# Tuning a minibinder against Csm2

The target is Csm2 from Pectinatus, a small subunit of a type III CRISPR complex. Its binding site is a helical surface where aromatic and aliphatic side chains lie among charged ones.

Target sequence: MAQSILDEAKQFFDKAMEMRKDRPIPALNTSKLRNFLNEVVTISNRVESLKAKRIQDNDDSNDLPQDLQNLVDFLDVKLMYQVGREENKWPRPLKKFYEAGNMAERINSAKQGIREYKRFADLMEAVVALHKYHGGSDK

Starting minibinder, 64 residues: SKRERIREILEKLARRLRRSVGFGYLDEDDRDLLYELKSLADSLADENDDIVDNARFVVRFFLS

Predicted starting complex, target first:
Amino acid sequence: MAQSILDEAKQFFDKAMEMRKDRPIPALNTSKLRNFLNEVVTISNRVESLKAKRIQDNDDSNDLPQDLQNLVDFLDVKLMYQVGREENKWPRPLKKFYEAGNMAERINSAKQGIREYKRFADLMEAVVALHKYHGGSDK
Amino acid sequence: SKRERIREILEKLARRLRRSVGFGYLDEDDRDLLYELKSLADSLADENDDIVDNARFVVRFFLS
């Protein structure tokens, strides 16, 4: 069954976004989530440049070159590192985002091609939008 | 060349860091590689080069 980006983002949010107990807003810090999205977008710009050049060259290949695949892999490495540096006391909203969001698998799928990466990037933008819609903050 | 060394360091870090970063730390060898990577990227300032940009991207993750 085909699923829209927005529907998938809502499911991700429900499963993986820790909510504060004292207020119905996300516990995950806006700066941390936005910093991750900025890195996703940085790679997206490289992927879009690649796509544009291939279209100009009449090449419809979906492949990501190894250098771009390596950058996508570093998104996973960065998230793992940041989870490990998160305060080791409950709640751990970044750990939940990473583990319940199945981010390792999602990032591994995203490096498989241009279309796969674009869908991942769109998903992350939708998740950030939902985070803001529900009152996410830096506090 | 500097670019060849950058690519070599990036490949080493990709393999090495997956083993350890879940503990939230970088061992001494990984830190040395990251500082060398930073030094190489800085020495190629003003280069509009994908591999230099990749190096800066990775350094920003772990040293900023």

All structures and binding effects here come from computation, not experiment. Each candidate is made from the incumbent, the best design so far, and compared with it.

## 1. L17Y

Problem: Would L17Y make a stronger or a weaker candidate for binding?

Solution: Weaker, by prediction, so the starting design stays. Leu17, in binder helix 1, rests against target Val77. With tyrosine there, the binder cannot be placed reliably, perhaps because a bulky, polar-tipped ring fits this aliphatic contact poorly.

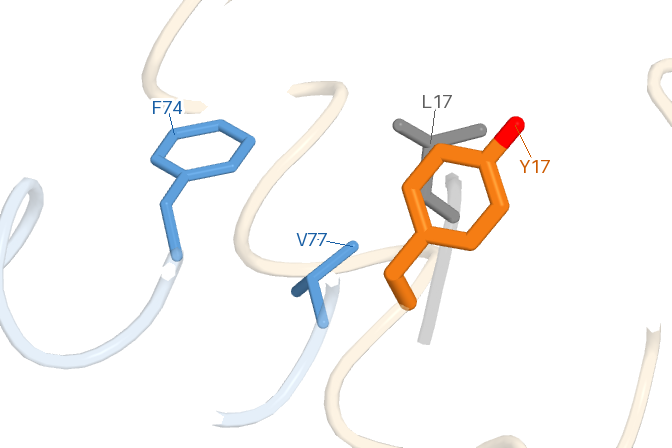
L17Y beside target Phe74 and Val77, with the old side chain gray, the new one orange and target residues blue. Here and below, any dashes link polar atoms that lie close in one sampled model; the text follows the consensus of the predictions, so the two can differ.

## 2. F62M

Problem: Is binding lost with F62M?

Solution: No, it is predicted to be preserved, and the incumbent stays. Phe62, in binder helix 3, meets target Phe74 and Tyr81, whereas methionine meets target Val77. One hydrophobic contact appears to compensate for the others.

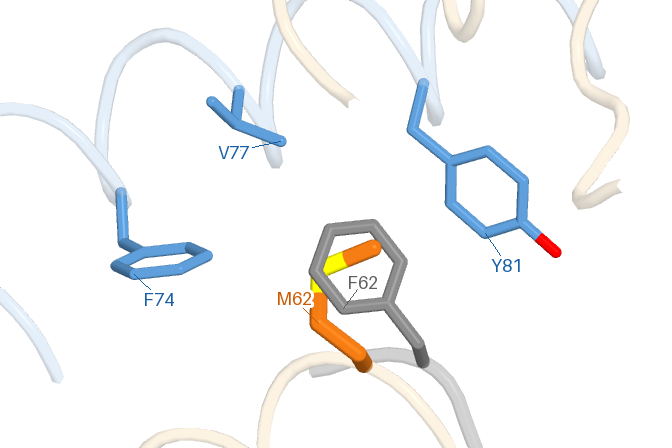
F62M with target Phe74, Val77 and Tyr81.

## 3. F61L

Problem: Does F61L weaken or strengthen binding?

Solution: It greatly strengthens predicted binding and is carried forward. In binder helix 3, leucine keeps phenylalanine's contacts with target Glu39, Phe74 and Lys78 and adds a backbone hydrogen bond to that lysine, which binder Phe62 now also reaches. The smaller side chain may let the helix settle closer.

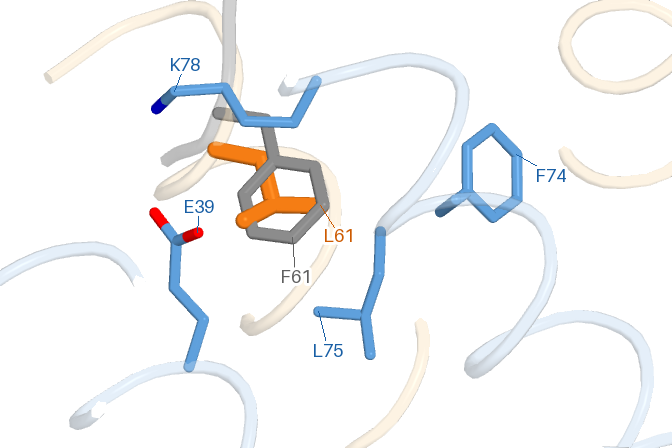
F61L with target Glu39, Phe74, Leu75 and Lys78.

## 4. V21A/D53A

Problem: Would V21A/D53A make a stronger or a weaker candidate?

Solution: Stronger, the prediction suggests, and both mutations are kept. In binder helix 1, Val21 touches target Val77, Met80 and Tyr81, while Ala21 retains only Met80. Binder position 53, in helix 3, just grazes target Arg46 before and after.

Elsewhere, binder Asn54 gains a hydrogen bond to target Asp67, but binder Asp50 comes near that same negative charge, and binder Leu17 and Phe62 lose some packing. These mixed changes do not readily explain the gain, and neither mutation can be credited alone.

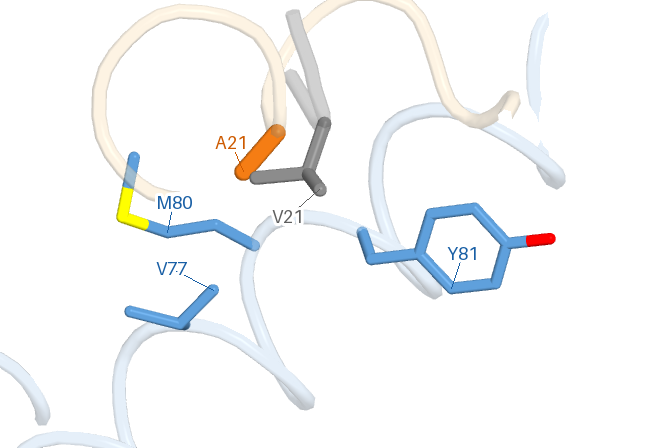
V21A with target Val77, Met80 and Tyr81.

## 5. G24L/D50N

Problem: Is binding lost with G24L/D50N?

Solution: Yes, predicted binding declines, and the pair is dropped. In a binder loop, Gly24 skims target Tyr81, Gly84 and Arg85, while Leu24 lies against target Val77. In binder helix 3, Asn50 replaces a salt bridge to target Arg46 with a hydrogen bond and packing. Binder Ala14 also loses target Phe74. The cost could come from removing the charge, restricting a flexible glycine loop, or both.

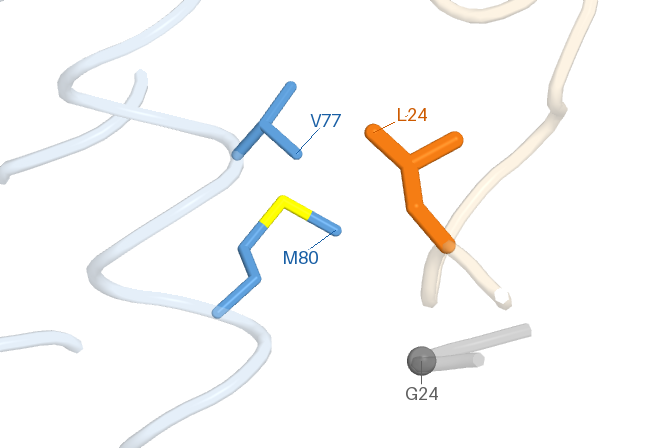
G24L with target Val77 and Met80, the old binder laid onto the new pose.

## 6. L13F/A53K

Problem: Does L13F/A53K weaken or strengthen binding?

Solution: It sharply weakens modelled binding, so the incumbent stays. Binder position 13, in helix 1, still contacts target Phe74, and binder position 53 still only brushes target Arg46. The contacts leave the decline unexplained, though a crowded ring or repulsion between lysine and arginine is possible.

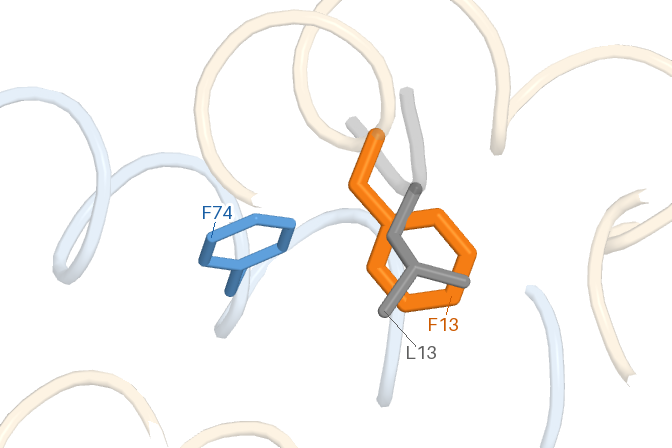
L13F with target Phe74.

## 7. A14L

Problem: Would A14L make a stronger or a weaker candidate?

Solution: Stronger, by prediction, and it becomes the incumbent. Ala14, in binder helix 1, reaches only target Phe74, while leucine spans target Asn70, Asp73 and Phe74, probably filling unused space. Binder Arg7 regains a salt bridge to target Asp67, and binder Leu17 returns to target Val77, although binder Arg18 loses its bridge to target Asp76.

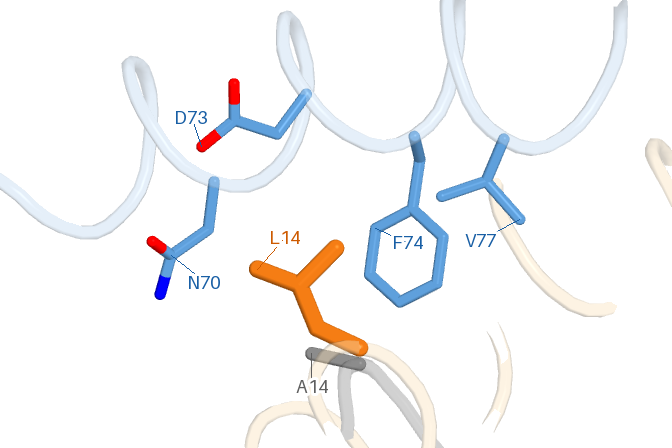
A14L with target Asn70, Asp73, Phe74 and Val77.

## 8. D42E/N54S

Problem: Is binding lost with D42E/N54S?

Solution: No, computed binding holds level, so the incumbent stays. Binder position 42, in helix 2, has no lasting target contact with either acid. In binder helix 3, Ser54 hydrogen-bonds to target Arg46 and touches target Leu71, as asparagine does. Binder Asp50 trades its salt bridge to that arginine for a backbone hydrogen bond, and binder Ala21 loses target Met80, with no evident net cost.

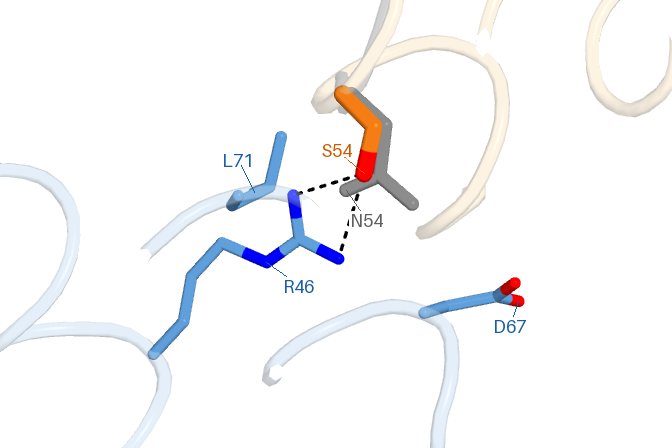
N54S with target Arg46, Asp67 and Leu71.

## 9. F57Y/V58R

Problem: Does F57Y/V58R weaken or strengthen binding?

Solution: It greatly weakens predicted binding and is discarded. In binder helix 3, Phe57 nestles among target Glu39, Thr42, Ile43 and Leu71, and Val58 meets target Phe74. The candidate has no dependable bound arrangement. Burying a hydroxyl or a charge is plausibly costly here, but their effects cannot be separated.

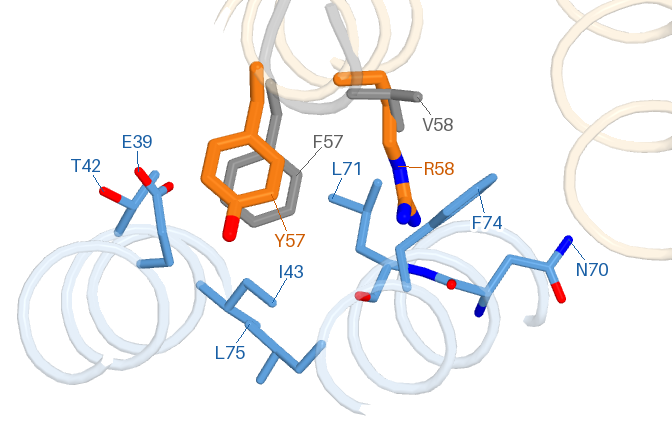
F57Y/V58R laid onto the earlier design's pose, near target Glu39, Thr42, Ile43, Leu71 and Phe74.

## 10. R18K/R60S

Problem: Would R18K/R60S make a stronger or a weaker candidate?

Solution: Neither; it is modelled as equivalent and is not adopted. In binder helix 1, Lys18 keeps arginine's salt bridge to target Asp73. In binder helix 3, Ser60 gives up the bridge to target Glu39, and the one between binder Arg7 and target Asp67 also disappears. These lost pairs may contribute little, as is common when water competes for charges.

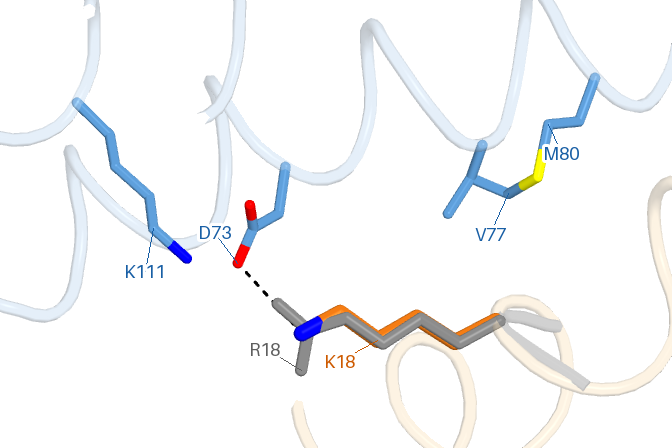
R18K with target Asp73, Val77, Met80 and Lys111.

## 11. R7K

Problem: Is binding lost with R7K?

Solution: No, it is expected to be preserved, and the incumbent stays. In binder helix 1, Arg7 pairs with target Asp67, while lysine finds no stable partner. Binder Asn54 gains a hydrogen bond to that aspartate, which may compensate.

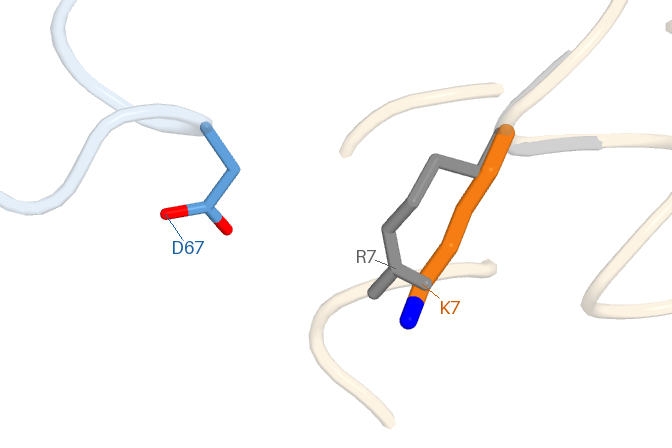
R7K with target Asp67.

## 12. L17M

Problem: Does L17M weaken or strengthen binding?

Solution: Neither; predicted binding is steady, and binder Leu17 remains. Both side chains lean on target Val77. Flexible, nonpolar methionine presumably adapts to this spot more easily than tyrosine's rigid ring.

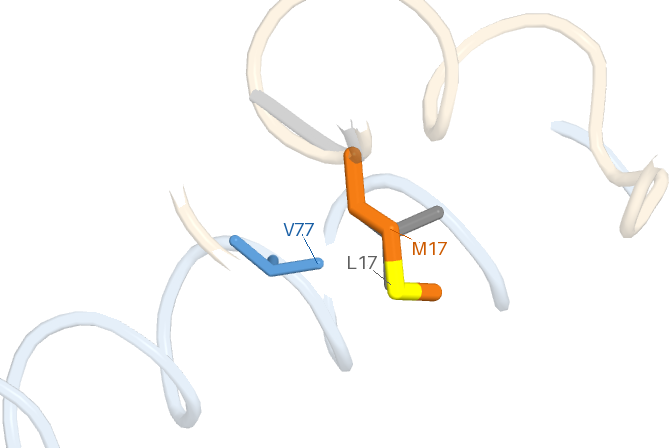
L17M with target Val77.

## 13. R18K

Problem: Would R18K alone make a stronger or a weaker candidate?

Solution: Neither; the prediction is about the same, so binder Arg18 stays. Both residues lie against target Asp73 and form a salt bridge with it, while sitting near the positive target Lys111. Either basic side chain appears to serve.

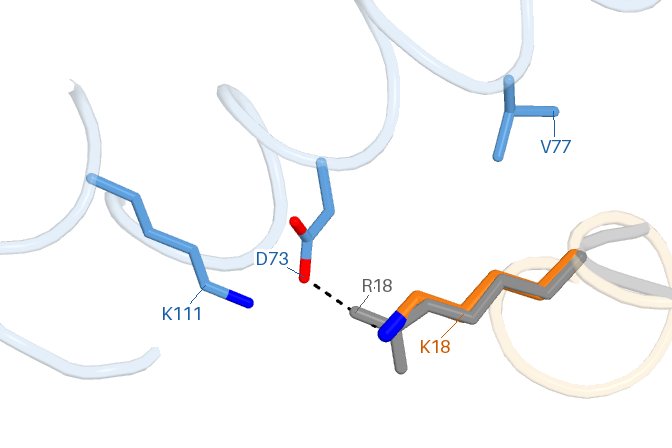
R18K with target Asp73, Val77 and Lys111.

## 14. N54S

Problem: Is binding lost with N54S alone?

Solution: No, modelled binding is preserved, and binder Asn54 stays. Serine again keeps the hydrogen bond to target Arg46 and the contact with target Leu71, suggesting that either small polar residue fits. Binder Asp50 again switches from a salt bridge to a backbone hydrogen bond, so that shift does not require D42E.

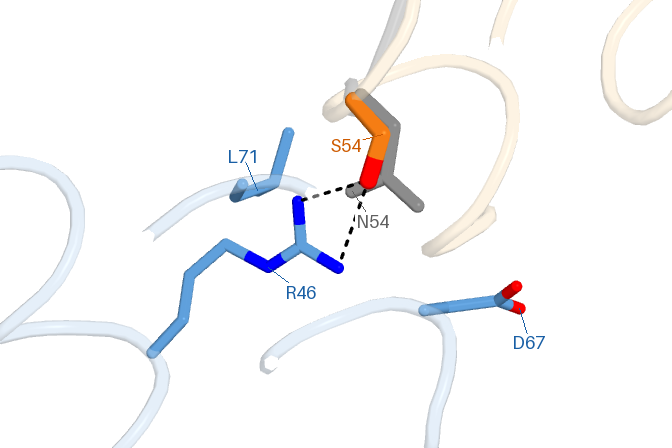
N54S with target Arg46, Asp67 and Leu71.

## 15. L10A/A53R

Problem: Does L10A/A53R weaken or strengthen binding?

Solution: It severely weakens predicted binding and is dropped. Leu10, in binder helix 1, has only glancing contact with target Phe74, as binder Ala53 does with target Arg46, yet no reliable complex emerges. The leucine may support the binder's own fold, or the new arginine may repel the target's. Both candidates with a positive residue at binder position 53 fare badly, but each carries a second mutation.

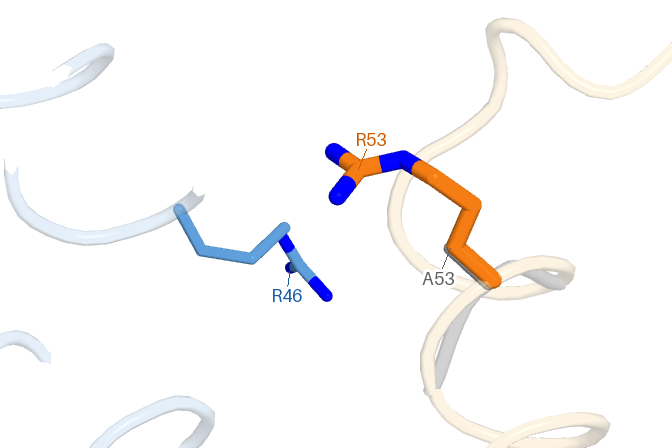
A53R laid onto the earlier design's pose, beside target Arg46.

## 16. R7H

Problem: Would R7H make a stronger or a weaker candidate?

Solution: Neither; it is computed to be equivalent, and the incumbent stays. Like lysine, histidine loses the salt bridge to target Asp67, while binder Asn54 gains a hydrogen bond there. The bridge again looks dispensable.

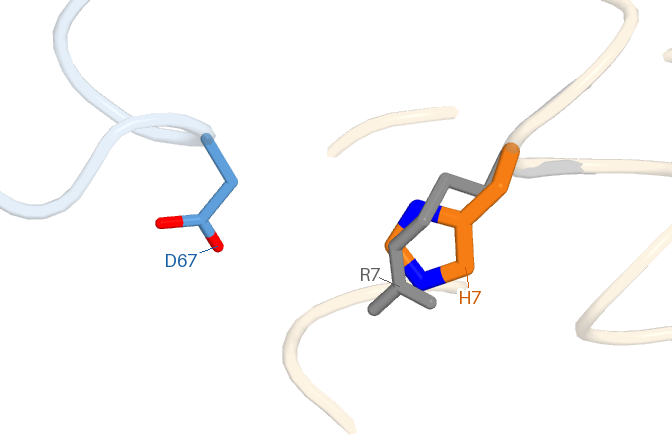
R7H with target Asp67.

## 17. L14Y/L17F

Problem: Is binding lost with L14Y/L17F?

Solution: Yes, predicted binding falls steeply, so both leucines stay. Binder Tyr14 exchanges target Asn70 for Val77, and binder Phe17 touches target Phe74 as well as Val77. However, binder Leu13 loses target Phe74, and binder Arg18 loses its packing and salt bridge with target Asp73. The two large rings may displace their neighbours along helix 1.

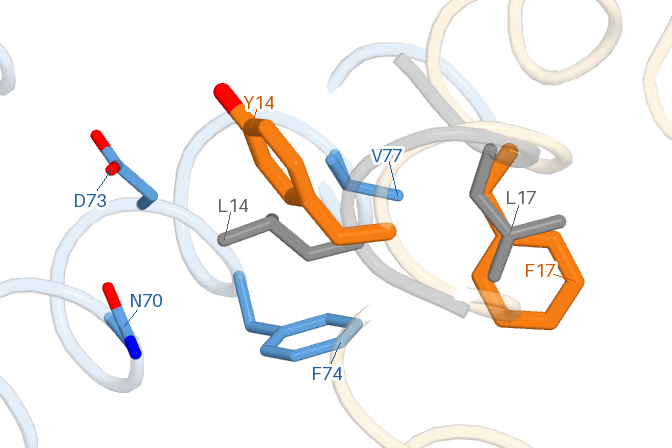
L14Y/L17F with target Asn70, Asp73, Phe74 and Val77.

## 18. F57I/F62E

Problem: Does F57I/F62E weaken or strengthen binding?

Solution: It greatly weakens computed binding and is not kept. Binder Ile57 retains target Thr42 and Leu71 but loses Glu39 and Ile43. Binder Phe62 covers target Phe74, Val77, Lys78 and Tyr81, whereas glutamate merely skirts target Tyr81 and Gln82. Lost packing is the likely cause, though each mutation's share is unknown.

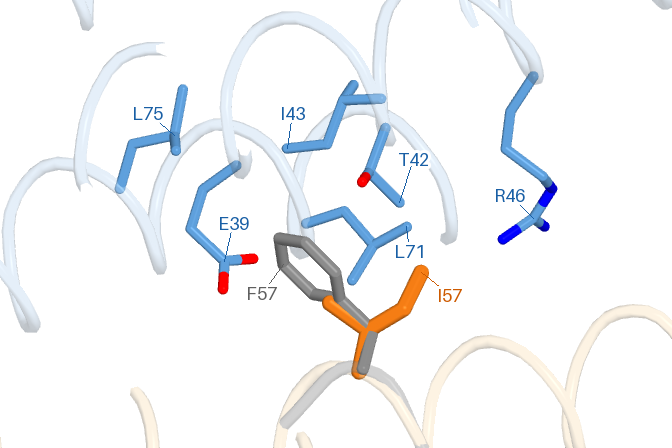
F57I with target Glu39, Thr42, Ile43 and Leu71.

## The best design

The best design carries A14L/V21A/D53A/F61L. It is predicted to bind far better than the start, and its interface is modelled with confidence.

Final sequence: SKRERIREILEKLLRRLRRSAGFGYLDEDDRDLLYELKSLADSLADENDDIVANARFVVRLFLS

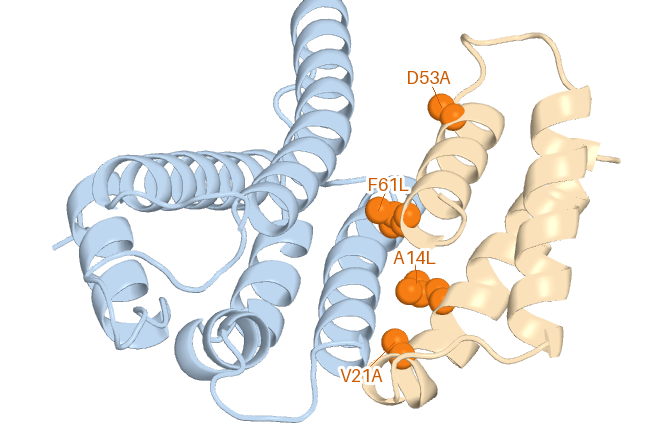
The final complex, with the target pale blue, the binder pale orange and side chains that differ from the start as orange spheres.

## What this target wants

The predictions favor hydrophobic cover from binder helices 1 and 3 around target Phe74, Val77 and Tyr81. Leucine at binder positions 61 and 14 gives the clearest gains, one by shrinking a side chain and the other by enlarging it, so local fit seems to matter more than bulk. Binder Leu13, Phe57 and Val58 are worth keeping, with leucine or methionine at 17 and phenylalanine or methionine at 62. Alanines at binder positions 21 and 53 are favored as a pair.

The polar contacts look more forgiving. Binder position 18 accepts arginine or lysine opposite target Asp73, and position 54 accepts asparagine or serine opposite target Arg46. The salt bridges from binder Arg7 and Arg60 appear optional.

The predictions argue against tyrosine at binder position 17. The other warnings rest on paired mutations and are less certain: avoid adding aromatic rings to the contact face of helix 1, placing charges at binder positions 58 or 62 or a positive residue at 53, trimming binder Leu10, or replacing binder Gly24 and Asp50 together.